How can a binder cover exposed phenylalanines and methionines when charged side chains lie all around them? Burying the greasy groups is favorable, but stripping water from a charge is costly unless it finds a partner. That is the problem a nanobody faces on our target, a bacterial TfoX/Sxy family protein. Every structure and binding change here is a computational prediction, not an observation.

The target: MAYSEELASRIRAALAHREAVTEKRMFGGLTFLVGGRMSCGVLRDDLVLRVSGQDYEEALAHPHARPMDFTGEPMKGFLYIGLEGYQRQEDLQRWLAQALAYVDAAPPKRTSRRPARKSPGGIAPRPT

The starting nanobody: EVQLVESGGGLVQAGGSLRLSCVASGIGYKLENGAWYRQPPGNERDWVATILGDRTDSADSVKGRFTVSRDNAKNTLYLQMNSLEPEDTATYYCWDIQKDIWGQGTLVTVSS

Backbone model:
């Protein structure tokens, strides 16, 4: 067992109102993608978070917060929260709100996709 | 300014192989931690494979057939795709995880 099912269940409940949430197993843990972007996850008993670069240093100052240094160096914006830091539902919600704020604040993907033009004042569609 | 450009897509018969490249460019820019995603026609973008440092992992549907790798000297991420199946038909995107930057994608079409 590589991740806490209890924590995963709590995250699912907290994200129930969000669209475009998917789950993927990665590196023995569980990752929640929101709009196709890594937002939060579970590894063993740790909560995994992605937060903005602006919020990162402040988030690391919290008790039970640790940098994610999976690669041997800290990954800016990524951190672990130990069990004591999210055991209370109120604390879990505050952490998840930061992860969702990151996803919600990031610009949309700017690949080749173009927005559809909106037409003013519509002509009724032809019946068929 | 920083940019990711995928290449190597195309039409291939089932059972065939392709290697996709994702070239990262920009002054002082290094692609360290990256991933590949794919978007099948009419579907959402789905995770394929990730490289973090020297560790890799991939989706169950491609495990054993696809391998992600990185060449630091060329600032390039690769996806080696073997034993291709029609279900692998998609636009493949490269993603820089830390900078949250996507490429524009390269189309792979696998015919039966």
């Amino acid at each position: 067992m590589a991740y806490s099912e209890e924590l995963a269940s709590r995250i699912r409940a907290a994200l129930a109102h969000r669209e475009a949430v998917t789950e993927k197993r990665m590196f023995g843990g569980l990752t929640f993608l929101v709009g196709g972007r890594m937002s939060c996850g579970v590894l063993r008993d740790d909560l995994v978070l992605r937060v903005s670069g602006q919020d990162y240093e402040e988030a690391l100052a919290h008790p039970h917060a640790r940098p994610m240094d999976f690669t041997g160096e800290p990954m800016k914006g990524f951190l672990y929260i130990g069990l004591e830091g999210y055991q209370r539902q109120e604390d879990l919600q505050r952490w998840l709100a930061q992860a969702l704020a990151y996803v919600d604040a990031a610009p949309p993907k700017r690949t080749s996709r173009r927005p559809a033009r909106k037409s003013p004042g519509g002509i009724a569609p032809r019946p068929t | 300014e920083v940019q990711l450009v995928e290449s190597g897509g195309g039409l291939v018969q089932a059972g065939g192989s392709l290697r996709l490249s994702c070239v990262a460019s920009g002054i002082g820019y290094k692609l360290e931690n990256g991933a590949w995603y794919r978007q099948p026609p009419g579907n959402e973008r789905d995770w394929v494979a990730t490289i973090l440092g020297d560790r890799t992992d991939s989706a169950d549907s491609v495990k054993g057939r696809f391998t992600v790798s990185r060449d630091n000297a060329k600032n390039t991420l690769y996806l080696q795709m073997n034993s291709l199946e029609p279900e692998d038909t998609a636009t493949y995107y490269c993603w820089d995880i830390q900078k949250d930057i996507w490429g524009q994608g390269t189309l792979v079409t696998v015919s039966s």

Residues are numbered sequentially along each chain, not by an antibody scheme. Each variant is made from, and compared with, the best design so far.

The binder's Asp100, in CDR3, forms a salt bridge with target Arg37 and a hydrogen bond with target Tyr102. So if I put tyrosine in place of Asp100, does predicted binding go down? Yes, it drops sharply, and no reliable complex emerges. A bulky, neutral ring probably cannot serve the carboxylate's polar partners.

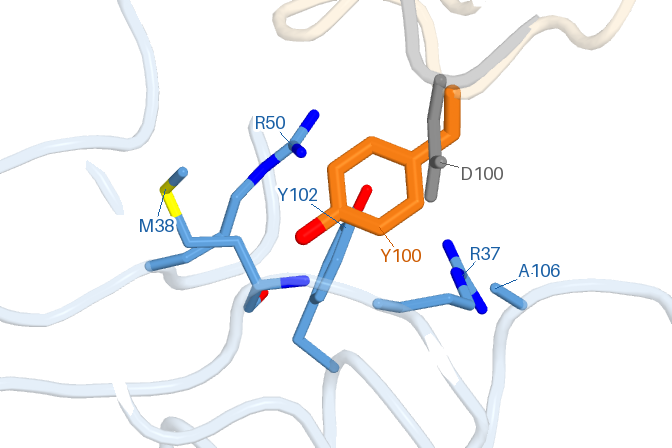
Tyrosine (orange) in place of Asp100 (gray), overlaid on the earlier pose, with target residues including Arg37 and Tyr102 in blue. Here and below, any dashes link polar atoms that lie close in one sampled model; some don't hold up in repeat predictions, and the text doesn't count them.

In CDR2, Thr56 only grazes target Phe27. Is valine in place of Thr56 enhancing, neutral or detrimental? Neutral, by prediction. The binder shifts, but valine grazes the same ring, suggesting that the hydroxyl matters little. We keep threonine.

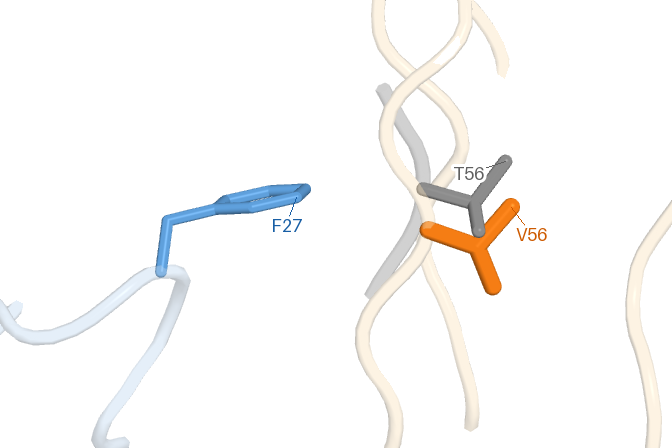
Valine in place of Thr56, beside target Phe27.

The binder's Ile97 rests against target Phe78 and makes a backbone hydrogen bond to target Arg50. With glycine in place of Ile97, how well does it bind? Far less well, the model predicts, with no dependable placement. Glycine removes the hydrophobic side chain and may loosen the backbone that holds Arg50.

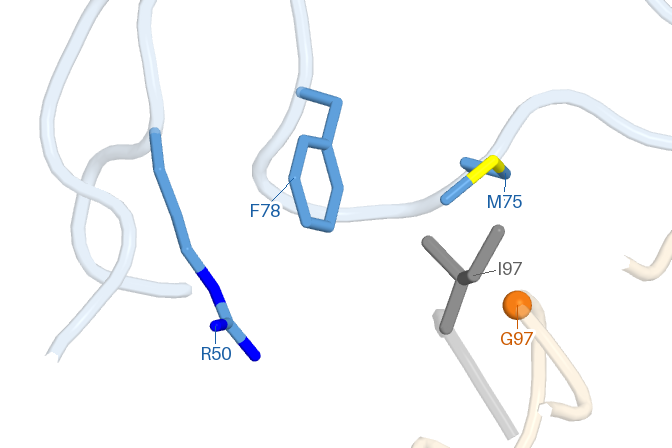
Glycine in place of Ile97, with target Arg50, Met75 and Phe78.

Binder residues Thr50 and Asp57 both lie against target Phe27, and Asp57 hydrogen-bonds to its backbone. Does serine in place of Thr50, with glutamate in place of Asp57, weaken or strengthen the predicted association? It weakens it greatly, leaving the pose uncertain. Trimming one side chain while lengthening the other may spoil the fit around the ring.

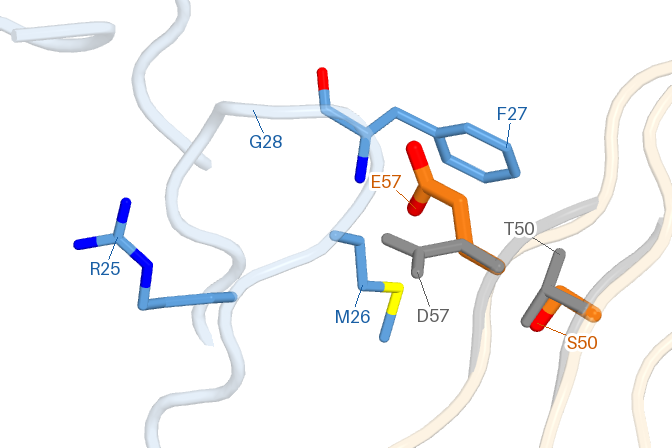
Serine in place of Thr50 and glutamate in place of Asp57, overlaid on the earlier pose near target Met26 and Phe27.

Besides Thr50 on target Phe27, CDR2 sets Arg55 against target Phe70, while Gly53 skims target Thr71. If I introduce serine in place of Thr50, tyrosine in place of Gly53 and glycine in place of Arg55, does modelled binding fall? Yes, steeply, and no convincing arrangement appears. Lost cover for the phenylalanines or crowding by tyrosine could be responsible.

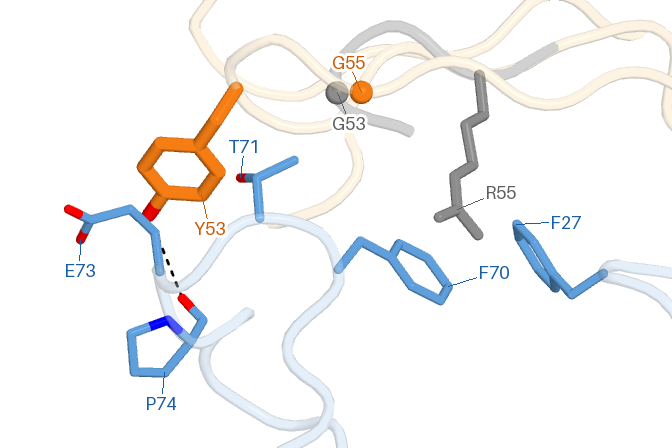
Tyrosine in place of Gly53 and glycine in place of Arg55, near target Phe27, Phe70 and Thr71.

The binder's Leu52 touches target Phe27, Phe70 and Met75, sharing Met75 with Asn33 and Phe70 with Arg55. How would you classify leucine in place of Asn33, glycine in place of Leu52 and tyrosine in place of Arg55? Strongly detrimental in the prediction, with no trustworthy pose. Losing Leu52 plausibly hollows out the interface, though the substitutions cannot be separated.

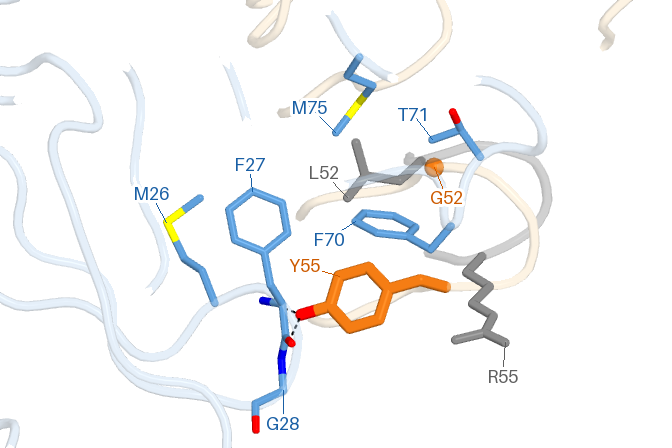
Glycine in place of Leu52 and tyrosine in place of Arg55, with target Phe27, Phe70 and Met75.

The binder's Glu32 sits near a like charge, target Glu73. Its Arg55 meets target Phe70, and its Gln98 touches target Met75 and makes a backbone hydrogen bond to target Arg50. After lysine in place of Glu32, lysine in place of Arg55 and glutamate in place of Gln98, how well does it bind? Better, by prediction, and all three carry forward.

In the shifted pose, Lys32 forms a salt bridge with Glu73, Lys55 reaches target Phe27 as well as Phe70, and Glu98 keeps glutamine's contacts. Framework Arg45 also meets target Ala124. Turning repulsion into attraction is an appealing explanation, but no variant isolates it.

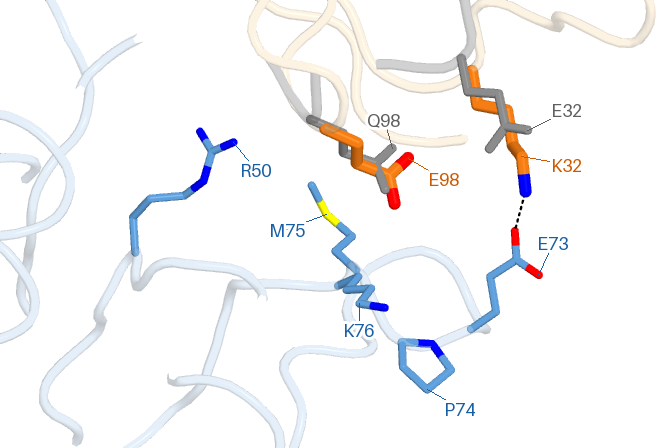
Lysine in place of Glu32 and glutamate in place of Gln98, with target Arg50, Glu73 and Met75.

The binder's Lys99 has no lasting partner on the target. Does asparagine in place of Lys99 weaken or strengthen the computed association? It does neither, so lysine stays. As the binder moves, Asn99 brushes target Pro108, binder Ile101 meets target Arg110, and the Arg45 contact with target Ala124 disappears. These seem to be minor exchanges.

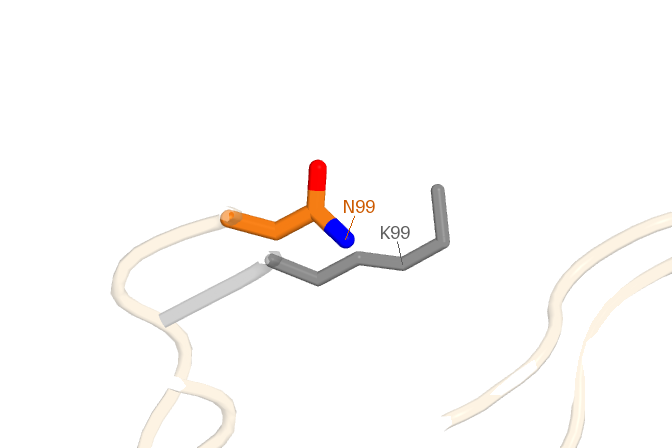
Asparagine in place of Lys99, with no target residue near enough to draw.

Back in CDR2, Leu52 and Lys55 both cover target Phe27 and Phe70, Leu52 also reaches target Met75, and Thr56 skims Phe27. If I put phenylalanine in place of Leu52, threonine in place of Lys55 and serine in place of Thr56, does predicted binding drop? Yes, severely, and the binder cannot be placed reliably. The ring may fit poorly where leucine sits, and threonine lacks lysine's reach.

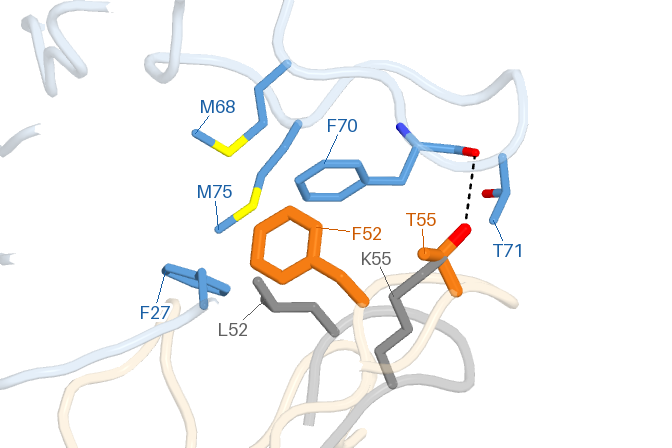
Phenylalanine in place of Leu52 and threonine in place of Lys55, with target Phe27, Phe70 and Met75.

Recall that binder Asp57 both touches target Phe27 and hydrogen-bonds to its backbone. Is leucine in place of Asp57 enhancing, neutral or detrimental? Highly detrimental to modelled affinity, with no credible complex. Leucine might suit the ring, but its side chain cannot hydrogen-bond, which likely leaves the target backbone unsatisfied.

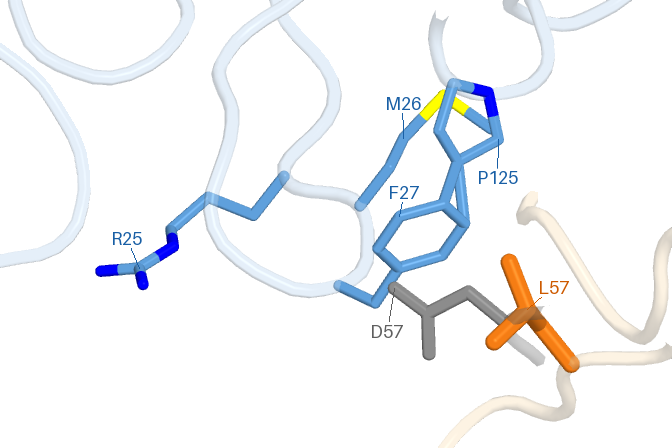
Leucine in place of Asp57, beside target Arg25, Met26 and Phe27.

Neither Asp54 nor Lys99 of the binder touches the target consistently. With serine in place of Asp54 and asparagine in place of Lys99, what binding should we expect? Probably about the same, and neither is kept. The pose shifts, Asn99 grazes target Pro108, and binder Arg45 leaves target Ala124. Ser54 finds no steady partner, which may explain the tolerance.

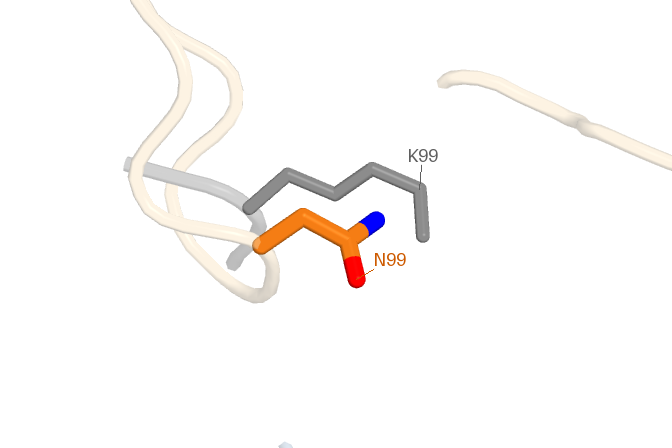
Asparagine in place of Lys99, without any target residue in drawing range.

The binder's Asn33 contacts target Met75, its Lys55 covers target Phe27 and Phe70, and its Lys99 remains unpartnered. Do tyrosine in place of Asn33, arginine in place of Lys55 and histidine in place of Lys99 weaken or strengthen the predicted association? They weaken it. Yet Tyr33 keeps Met75 and adds packing and a hydrogen bond to target Thr71, Arg55 retains both rings, and His99 stays free. The binder shifts and loses target Ala124, but that also happens in neutral variants, so the contacts do not explain this result.

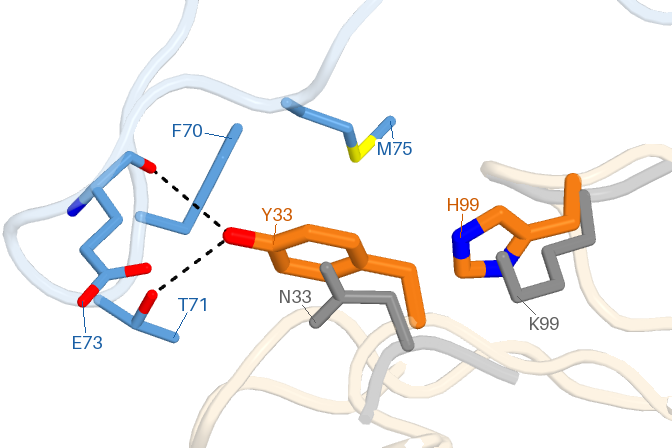
Tyrosine in place of Asn33 and histidine in place of Lys99, with target Thr71 and Met75.

Binder Leu52 and Lys55 cover the target's hydrophobic patch, while Asp100 faces target Arg37 and Tyr102. If I introduce glycine in place of Leu52, threonine in place of Lys55 and asparagine in place of Asp100, does computed binding go down? Yes, a long way, leaving no dependable pose. Packing and a charge are removed together, and either could matter.

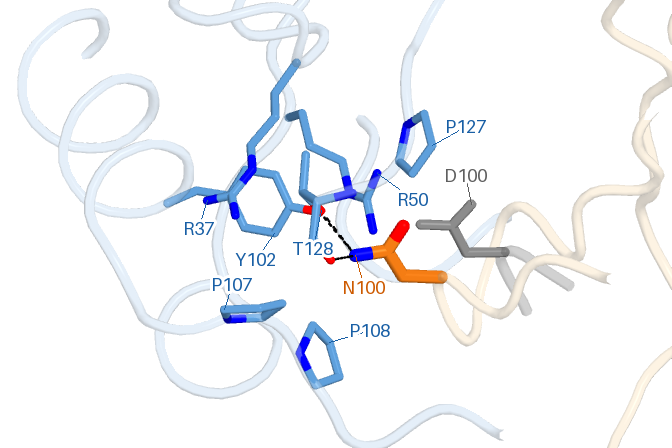
Asparagine in place of Asp100, with target Arg37, Arg50 and Tyr102.

Return to binder Thr50 and Asp57, both against target Phe27. How would you classify valine in place of Thr50 with tyrosine in place of Asp57? Very detrimental, by prediction, and the complex becomes uncertain. Tyrosine probably cannot reproduce aspartate's bond to the Phe27 backbone, although valine may contribute.

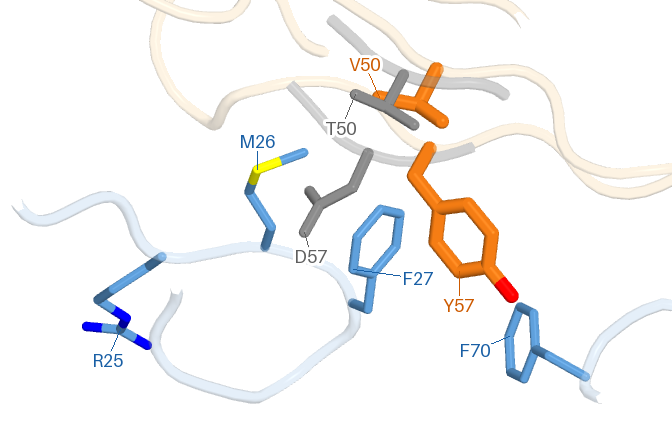
Valine in place of Thr50 and tyrosine in place of Asp57, with target Met26, Phe27 and Phe70.

Suppose the side chain bonded to target Phe27 keeps its charge but grows by one carbon. With only glutamate in place of Asp57, how well does the nanobody bind? Less well, the model says. The hydrogen bond and packing survive, but the pose shifts, perhaps to accommodate the extra length. The loss is milder than with leucine, suggesting that both the carboxylate and its reach matter.

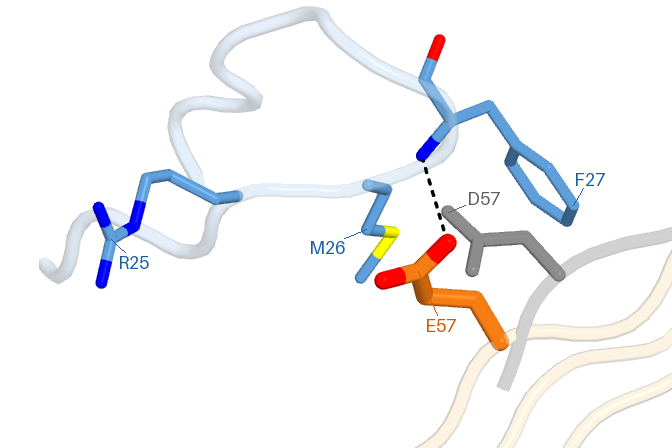
Glutamate in place of Asp57, beside target Arg25, Met26 and Phe27.

The binder's Gly34, in CDR1, lacks a stable target contact, as does Lys99. Does alanine in place of Gly34, with asparagine in place of Lys99, weaken or strengthen the modelled association? It strengthens it, and both carry forward. The pose shifts, Asn99 brushes target Pro108, and the contact with target Ala124 goes. Since Asn99 alone is neutral, the difference points to Ala34. It has no steady target contact either, but might stiffen the backbone or fill space within the nanobody.

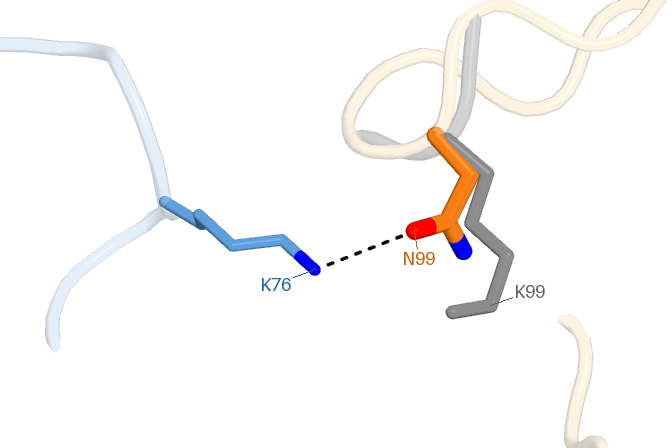
Asparagine in place of Lys99, with target Lys76.

In CDR3, Trp95 leans on target Met38. So if I put leucine in place of Trp95, does predicted binding go down? No, it goes up, and leucine is kept. Leu95 makes no persistent target contact, so its contacts cannot explain the gain. The pose shifts, and perhaps a smaller side chain lets the binder settle more comfortably.

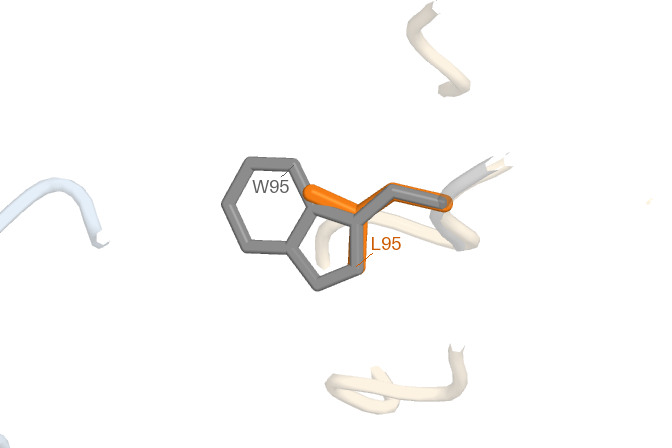
Leucine in place of Trp95, with the old binder overlaid on the new pose and no target residue near enough to draw.

This is the best design overall, predicted to bind far better than the start, with a confidently modelled interface. It carries Lys32, Ala34, Lys55, Leu95, Glu98 and Asn99.

Its sequence: EVQLVESGGGLVQAGGSLRLSCVASGIGYKLKNAAWYRQPPGNERDWVATILGDKTDSADSVKGRFTVSRDNAKNTLYLQMNSLEPEDTATYYCLDIENDIWGQGTLVTVSS

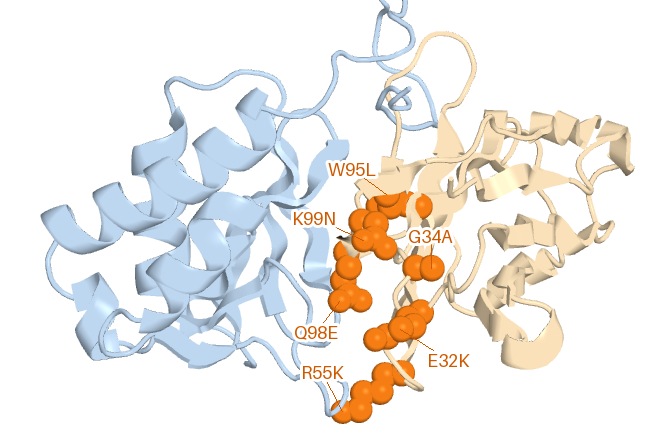
The final complex, with the target pale blue, the binder pale orange and the substituted side chains as orange spheres.

What, then, does this target want? The predictions favor close cover of its Phe27, Phe70 and Met75 by the binder's Asn33, Thr50, Leu52 and a long side chain at 55, with a short carboxylate at 57 bonding to the Phe27 backbone. In CDR3, they favor hydrophobic Ile97 against target Phe78, backbone hydrogen bonds from positions 97 and 98 to target Arg50, and Asp100 bonded to target Tyr102, although its salt bridge to Arg37 is absent from the final model. There, Glu98 also hydrogen-bonds to the backbone of target Lys76.

Around that core, the favored design matches charges, pairing Lys32 with target Glu73 and Asp46 with target Lys24, while framework Trp47 lies against target Lys24 and Met26. The predictions also prefer alanine at binder position 34 and leucine at 95, neither through steady contact. They disfavor glycine at 97, tyrosine at 100, a longer or nonpolar residue at 57, and combinations that replace Leu52 or sharply shorten residue 55.